# Interface edits in a nanobody designed against an archaeal RelE/StbE toxin

Target, an archaeal mRNA interferase toxin of the type II RelE/StbE family: MSFKILLHPKAKEFLEKVDNESKRRFKNKIKELTHHPNKGKRLKYSNFWSLRVGDYRVIYEIDEEKKRVIILFIGHRKSVYDDFSKLF

Starting nanobody (VHH): EVQLVESGGGVVQPGGSLRLSCVASRISIELDIMAWYRQTPGNQRDWLATITPSDKTYYADSVKGRFTVSRDNAKNTVYLQMNSLRPEDTALYYCRDLIYPYWGQGTLVTVSS

This is the structural model for those sequences.
Amino acid sequence: MSFKILLHPKAKEFLEKVDNESKRRFKNKIKELTHHPNKGKRLKYSNFWSLRVGDYRVIYEIDEEKKRVIILFIGHRKSVYDDFSKLF
Amino acid sequence: EVQLVESGGGVVQPGGSLRLSCVASRISIELDIMAWYRQTPGNQRDWLATITPSDKTYYADSVKGRFTVSRDNAKNTVYLQMNSLRPEDTALYYCRDLIYPYWGQGTLVTVSS
Repeated sequence: MSFKILLHPKAKEFLEKVDNESKRRFKNKIKELTHHPNKGKRLKYSNFWSLRVGDYRVIYEIDEEKKRVIILFIGHRKSVYDDFSKLF
Repeated sequence: EVQLVESGGGVVQPGGSLRLSCVASRISIELDIMAWYRQTPGNQRDWLATITPSDKTYYADSVKGRFTVSRDNAKNTVYLQMNSLRPEDTALYYCRDLIYPYWGQGTLVTVSS
């Protein structure tokens, strides 16, 4: 069963700003979620996931009901979780 | 610029109900994580509830079972249904978009006899 990948505008903006080699690396890793949405690390006590790409993390949610993987944002591992501490 | 406008606050007796609204402009909230907070004077803002793009919801223990967060993507609006209100729920209530980390101006809820 395949999942549709949706990119939040903030994640799309990030990909537009990186060099072409990095952009391809991110896109290839994200594309793996089409058939393997659980490939990332689940963030505890939530429905959010983190996919590692070098020193960066791709934060996403799996919508099983609608068969969507929603790419929320991409950030450097040192700072990407700061906003998440404010969710809970 | 993104704007979040809260409304629906007011004065209500203990045990009463209110429904707060948060209307977003200049962005679609469909793929966003939205949250409600509240603040009393001299204190930090307390997280209350979160709703995700997949409509998963999370609540602070202090409001679980009494408050319900929901959203209407067609109206670009997030709601907080508050039931069984208590005097300690008196606060300024804020909505926040956690992808675009903006705060609204807040809407005041006063629960008093």

The site combined the target's strands around E61, R68, I70 and L72 with the S46–F48 loop, H8 and K10, and the C-terminal residues K86–F88. All structures and binding changes described here were computed from predicted complexes rather than measured. Residues are numbered sequentially along each chain, without an antibody numbering scheme. Each design was made from and compared with the template, the best design up to that point.

## 1. Y58V + R96D

In the starting nanobody, CDR2 residue Y58 lay against target S46 and F88 and hydrogen-bonded to the N47 backbone, while R96 in CDR3 sat near the like-charged target K86. Computed binding went down sharply. Neither replacement held a steady contact, so losing the tyrosine's ring and hydroxyl probably outweighed any relief of charge repulsion.

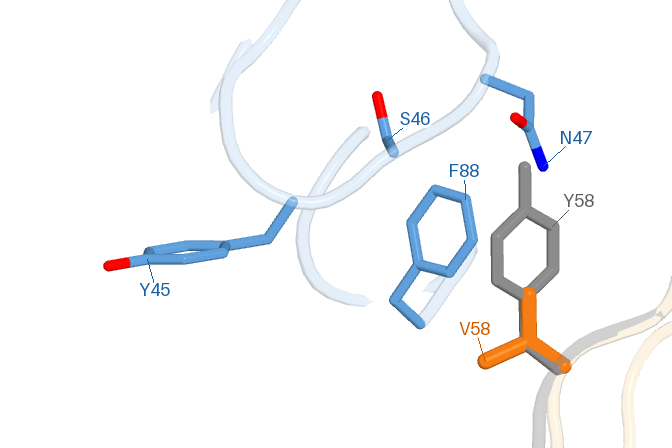
Y58V, with the old side chain in gray, the new one in orange and target Y45, S46, N47 and F88 in blue. Throughout, dashed lines are the polar contacts of just the one model drawn; the text goes by what most predictions agree on, which may be fewer bonds.

## 2. I33L + S54L

CDR1 residue I33 touched target F48, L72 and F84. S54 in CDR2 lay against target E61 and D63, hydrogen-bonding to E61 through both backbone and hydroxyl. The edits were predicted to weaken binding greatly. L33 kept only target F48, and L54 reached target I70 but lost the hydrogen bonds. Either loss could explain the decline.

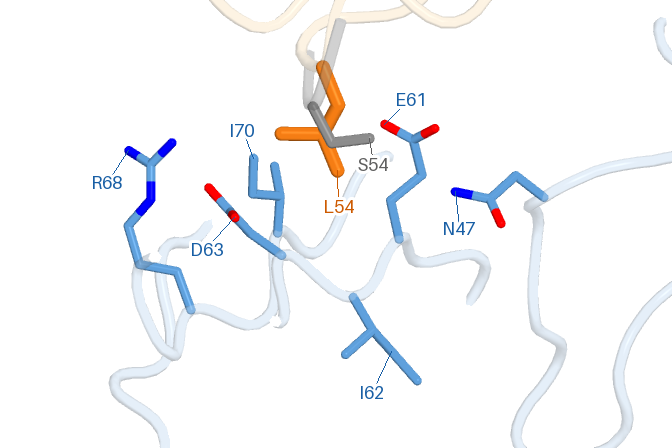
S54L beside target E61, D63 and I70.

## 3. L31R + I33Q

L31 in CDR1 rested on target H8 and I70, and I33 on the hydrophobic patch around target F48. This design was far less likely to bind, by the model, and could not be placed reliably. Polar side chains probably suited this largely nonpolar surface poorly.

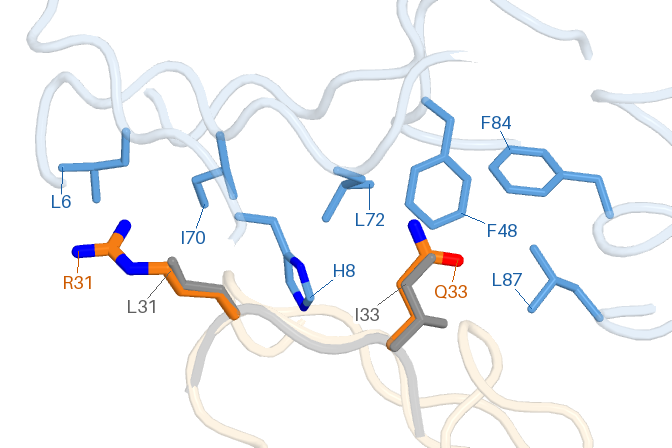
L31R + I33Q laid onto the template's pose, with target H8, F48, I70 and L72.

## 4. L31V + I33N

The same CDR1 pair, which covered target H8, I70 and the F48 patch, received a shorter branched side chain and an amide. Computed binding fell steeply. The binding orientation was uncertain, leaving reduced hydrophobic coverage as a plausible but unconfirmed cause.

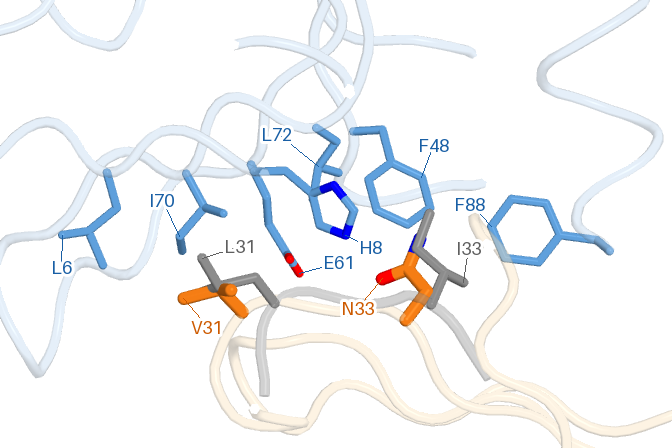
L31V + I33N with target H8, F48, I70 and L72.

## 5. L31N + L98M

Binder L31 contacted target H8 and I70, and L98 in CDR3 contacted target L87. The result was expected to be a much weaker binder. N31 exchanged its packing for a hydrogen bond to target R68, whereas M98 kept target L87 and added K86. Binder I99 also lost target L72. The missing leucine at 31 seemed the likelier cause, although it was not isolated.

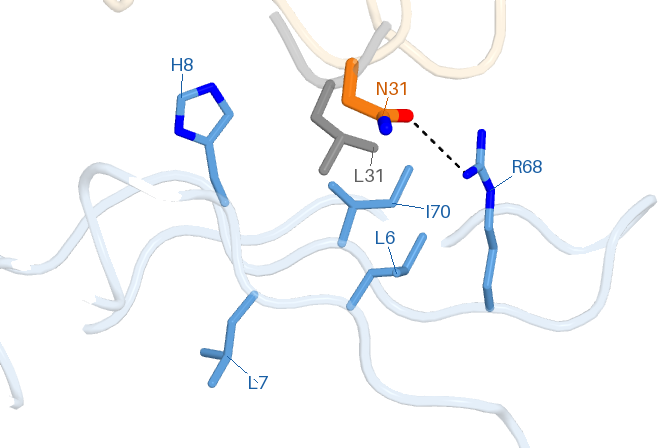
L31N near target H8, R68 and I70.

## 6. E30Y + P53R

CDR1 residue E30 formed a salt bridge with target R68, and P53 in CDR2 sat against target I70. Replacing both was expected to hurt severely. No dependable complex emerged, perhaps because the edits removed a favorable charge pair while introducing a bulky cation near target R68.

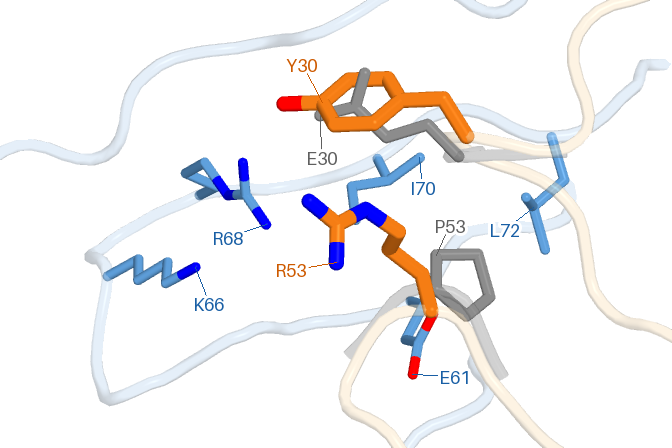
E30Y + P53R with target E61, R68 and I70.

## 7. I33F + K56H

Binder I33 occupied the patch formed by target F48, L72 and F84, while K56 in CDR2 touched target N47. Computed binding dropped by a wide margin. F33 added target F88 and H56 retained target N47, but binder L31, Y58 and I99 lost target I70, S46 and L72, respectively. The larger ring may have disturbed the surrounding fit.

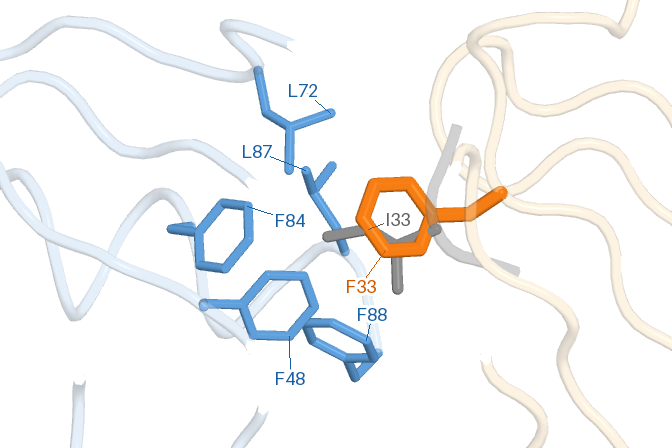
I33F among target F48, L72, F84 and F88.

## 8. S54A + Y100E

The hydroxyl of binder S54 bonded to target E61, and Y100 in CDR3 lay against target H8 and K10. Computed binding went up, and this design became the template. A54 kept the backbone bond to target E61, E100 touched target H8, and the P53 backbone gained a hydrogen bond to target R68. A negative charge near target K10 may have helped, although no salt bridge appeared.

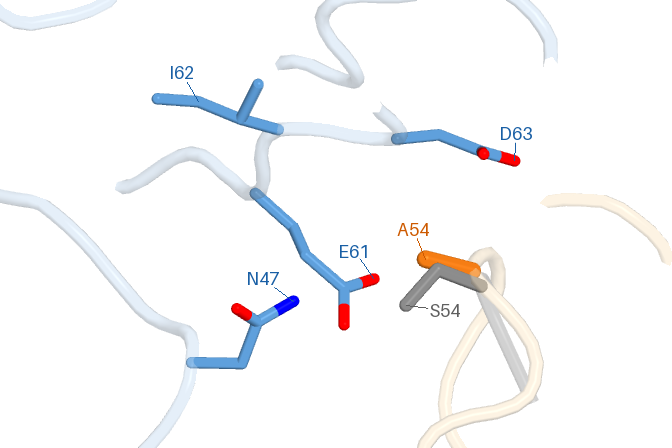
S54A beside target E61 and D63.

## 9. T50M + K56R

In the new template, CDR2 residue T50 only grazed target F88, and K56 touched target N47. Computed binding was essentially unchanged, so the template stayed. M50 settled against target F48 and F88, while R56 added a salt bridge to target E61 and a hydrogen bond to the I62 backbone. Binder E100 lost target H8. The contacts did not explain why the additions brought no gain.

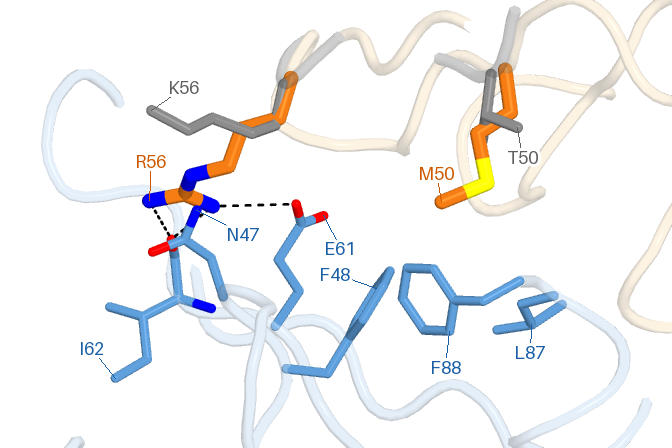
T50M + K56R with target N47, F48, E61 and F88.

## 10. L98I + I99F

Within CDR3, L98 touched target L87, and I99 touched target H8, K10 and L72. The edits were expected neither to help nor to hurt and were not retained. Both positions kept their partners and F99 added target F73, but losses elsewhere, including binder L31 against target I70, may have offset this.

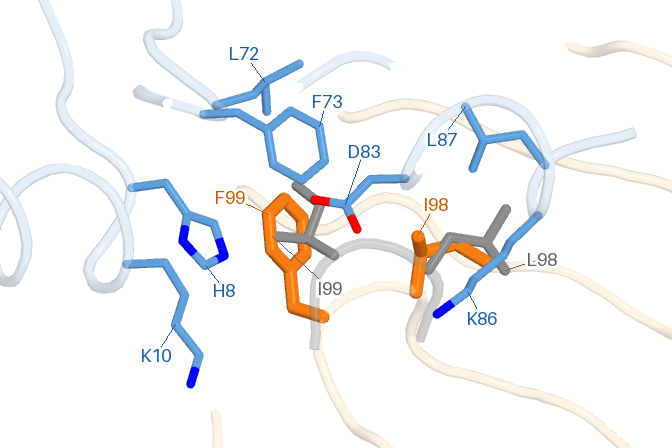
L98I + I99F with target H8, K10, F73 and L87.

## 11. P53S + A54S

Binder P53 rested on target I70 and L72, with its backbone bonded to R68, and binder A54 adjoined target E61 and D63. The pair was predicted to weaken binding. Both serines hydrogen-bonded to target E61, but position 53 lost target L72 and R68. Proline's packing and rigidity were probably worth more than the added polar contacts.

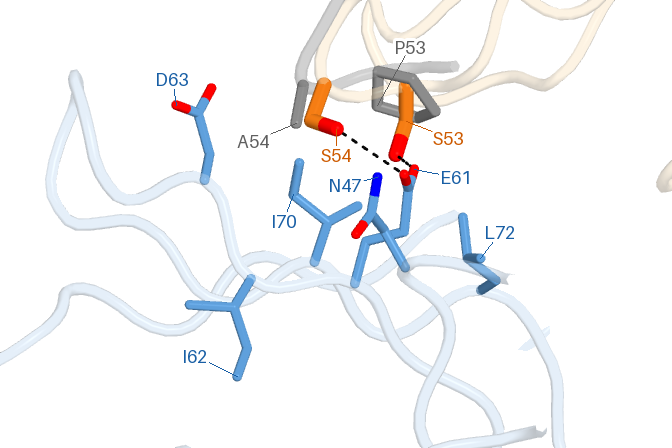
P53S + A54S near target E61, D63, I70 and L72.

## 12. A54S + L98Q

Binder A54 bonded to target E61 through its backbone alone, and L98 made nonpolar contact with target L87. This design was expected to be a stronger binder and became the template. S54 regained its hydroxyl bond, while Q98 stayed against target L87 and hydrogen-bonded to the K86 and L87 backbone. Binder T50 also bonded to that L87 backbone, and E100 formed a salt bridge with target K10. Glutamine plausibly suited the accessible backbone at this helix end, though the restored serine may have contributed.

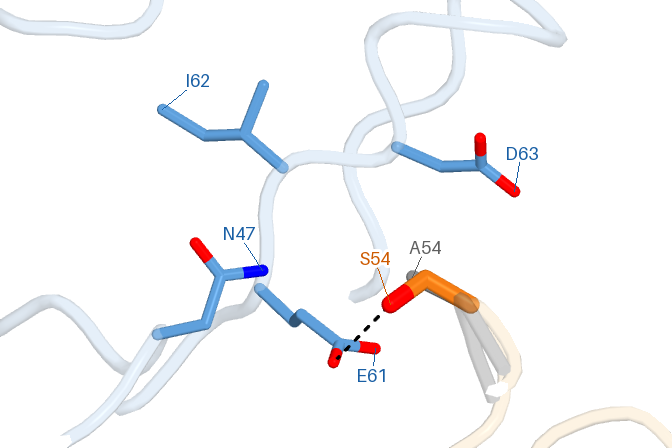
A54S beside target E61 and D63.

## 13. T50M + T52S

In CDR2, T50 hydrogen-bonded to the target L87 backbone, while T52 touched target F48 and E61 and bonded to the latter. The edits were predicted to strengthen binding, and both entered the template. M50 nestled among target F48, L87 and F88, S52 kept the bond to target E61, and framework W47 bonded to the target L87 backbone. Binder Q98 retained only its bond to that backbone. Better hydrophobic filling was a likely contributor, but T50M had brought no gain in design 9, so its value may have depended on the accompanying residues.

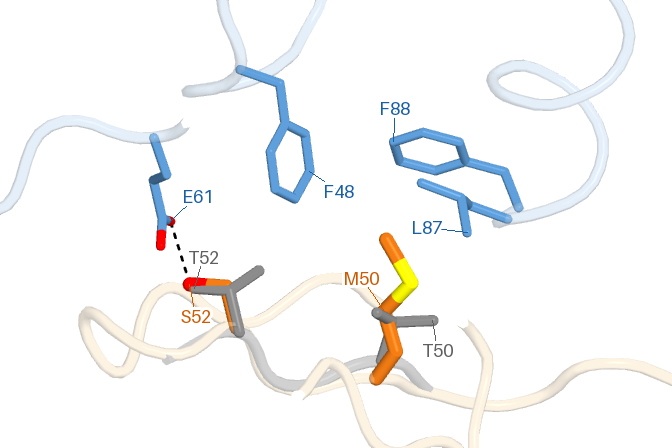
T50M + T52S with target F48, E61, L87 and F88.

## 14. L31I + E100R

Binder L31 covered target L6, H8 and I70, while E100 paired with target K10 but lay near the like-charged E13. By the model, the design was about as likely to bind as the template, which was kept. I31 preserved the packing, and R100 traded the salt bridge for contact with target H8, suggesting that position 100 tolerated either charge.

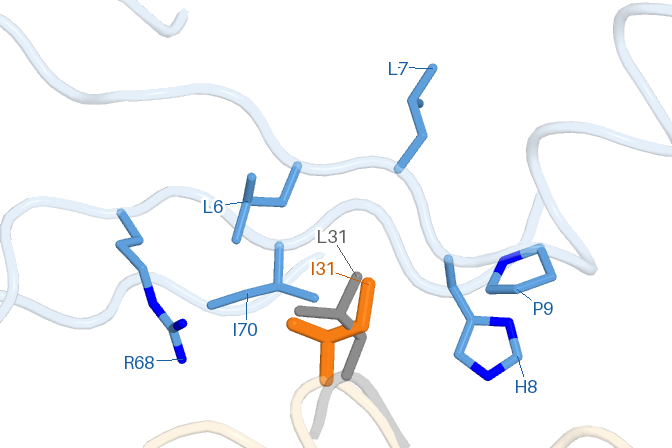
L31I near target L6, H8 and I70.

## 15. I33T + S52H

Binder I33 lay against target F48, L72 and L87, and S52 touched target F48 and bonded to E61. Computed binding went down steeply, with no reliable placement of the nanobody. Reduced hydrophobicity at 33 and crowding at 52 were both possible causes.

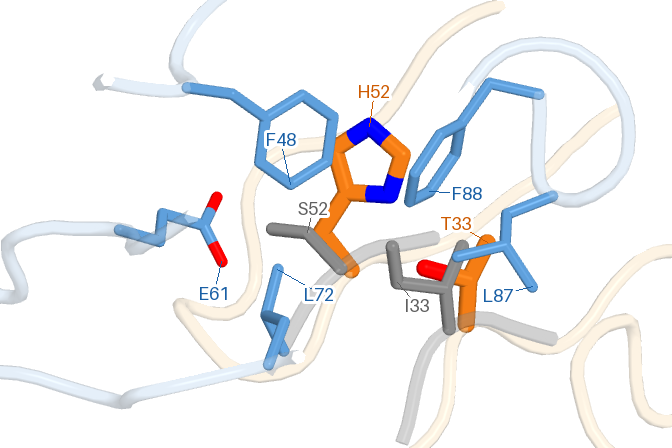
I33T + S52H with target F48, E61, L72 and L87.

## 16. D32Y + S54N

CDR1 residue D32 hydrogen-bonded to target H8, as S54 did to target E61. These edits were expected to hurt greatly. Y32 lay against target H8 and P9, and N54 kept the backbone bond to target E61, but neither side chain formed a hydrogen bond. Added bulk apparently could not replace the short polar links.

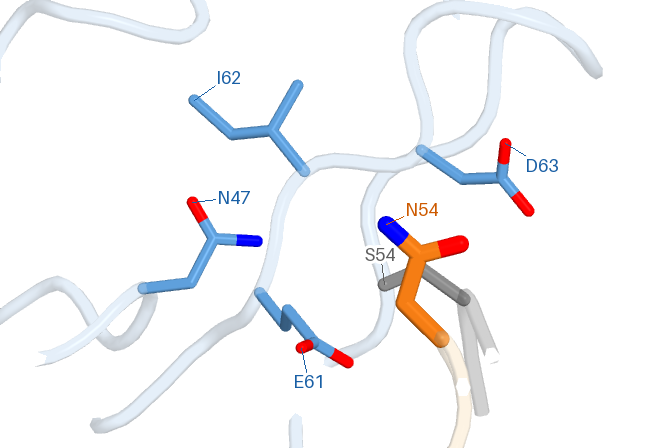
S54N beside target E61 and D63.

## 17. S54F + I99D

Binder S54 adjoined target E61 and D63, while I99 touched target H8, K10 and F73. The design was expected to be a far weaker binder. F54 spread across the target strands to R68 and I70, and binder E30 lost its salt bridge. D99 kept only target K10. Crowding by the ring and lost nonpolar contact at 99 may both have mattered.

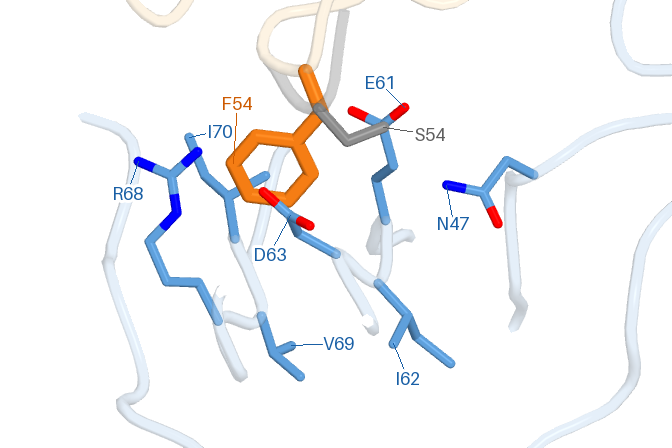
S54F among target E61, D63, R68 and I70.

## 18. E30Q + Q98V

Binder E30 paired with target R68, and Q98 bonded to the target L87 backbone. Computed binding went down. Q30 scarcely reached target R68, V98 touched target L87 without a hydrogen bond, and binder W47 also lost its bond there. The missing polar interactions probably accounted for the decline.

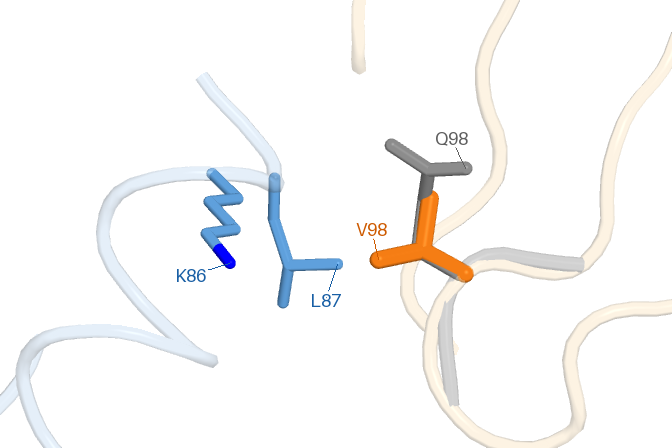
Q98V beside target K86 and L87.

## The best design and what the predictions favored

Design 13 was the best overall, carrying T50M + T52S + L98Q + Y100E, with position 54 returned to serine. Its interface was modelled with confidence, and it was expected to be a much stronger binder than the starting nanobody.

Final sequence: EVQLVESGGGVVQPGGSLRLSCVASRISIELDIMAWYRQTPGNQRDWLAMISPSDKTYYADSVKGRFTVSRDNAKNTVYLQMNSLRPEDTALYYCRDQIEPYWGQGTLVTVSS

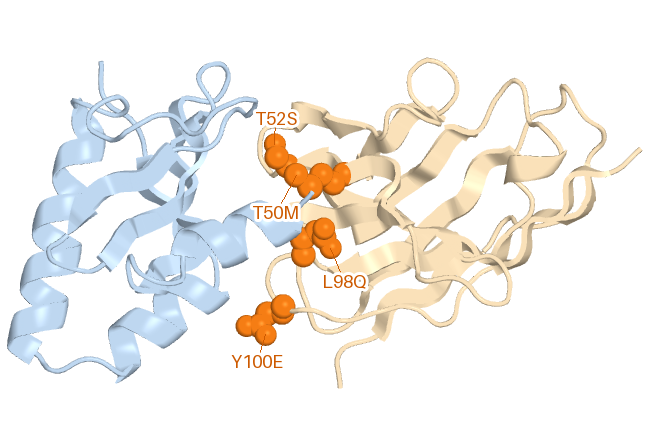
The final complex, with the target in pale blue, the binder in pale orange and side chains differing from the start as orange spheres.

Because edits came in pairs, preferences at single positions remained inferences. The predictions favored a closely fitted hydrophobic center: leucine or isoleucine at binder position 31 against target H8 and I70, isoleucine at 33 against target F48 and L72, and proline at 53 against target I70. Binder M50, alongside S52, and Y58 covered target F48 and F88, while position 99 accepted isoleucine or phenylalanine.

Around this center, they favored specific polar links from binder to target: E30 to R68, D32 to H8, S52 and S54 to E61, and W47 and Q98 to the L87 backbone. Binder positions 56 and 100 appeared more permissive. The changes to avoid were polar residues at 31, 33 or 99, reshaping I33, anything larger than serine at 54, and removing E30, P53 or Y58. Extra contacts brought no predicted benefit when they came at the expense of this fit.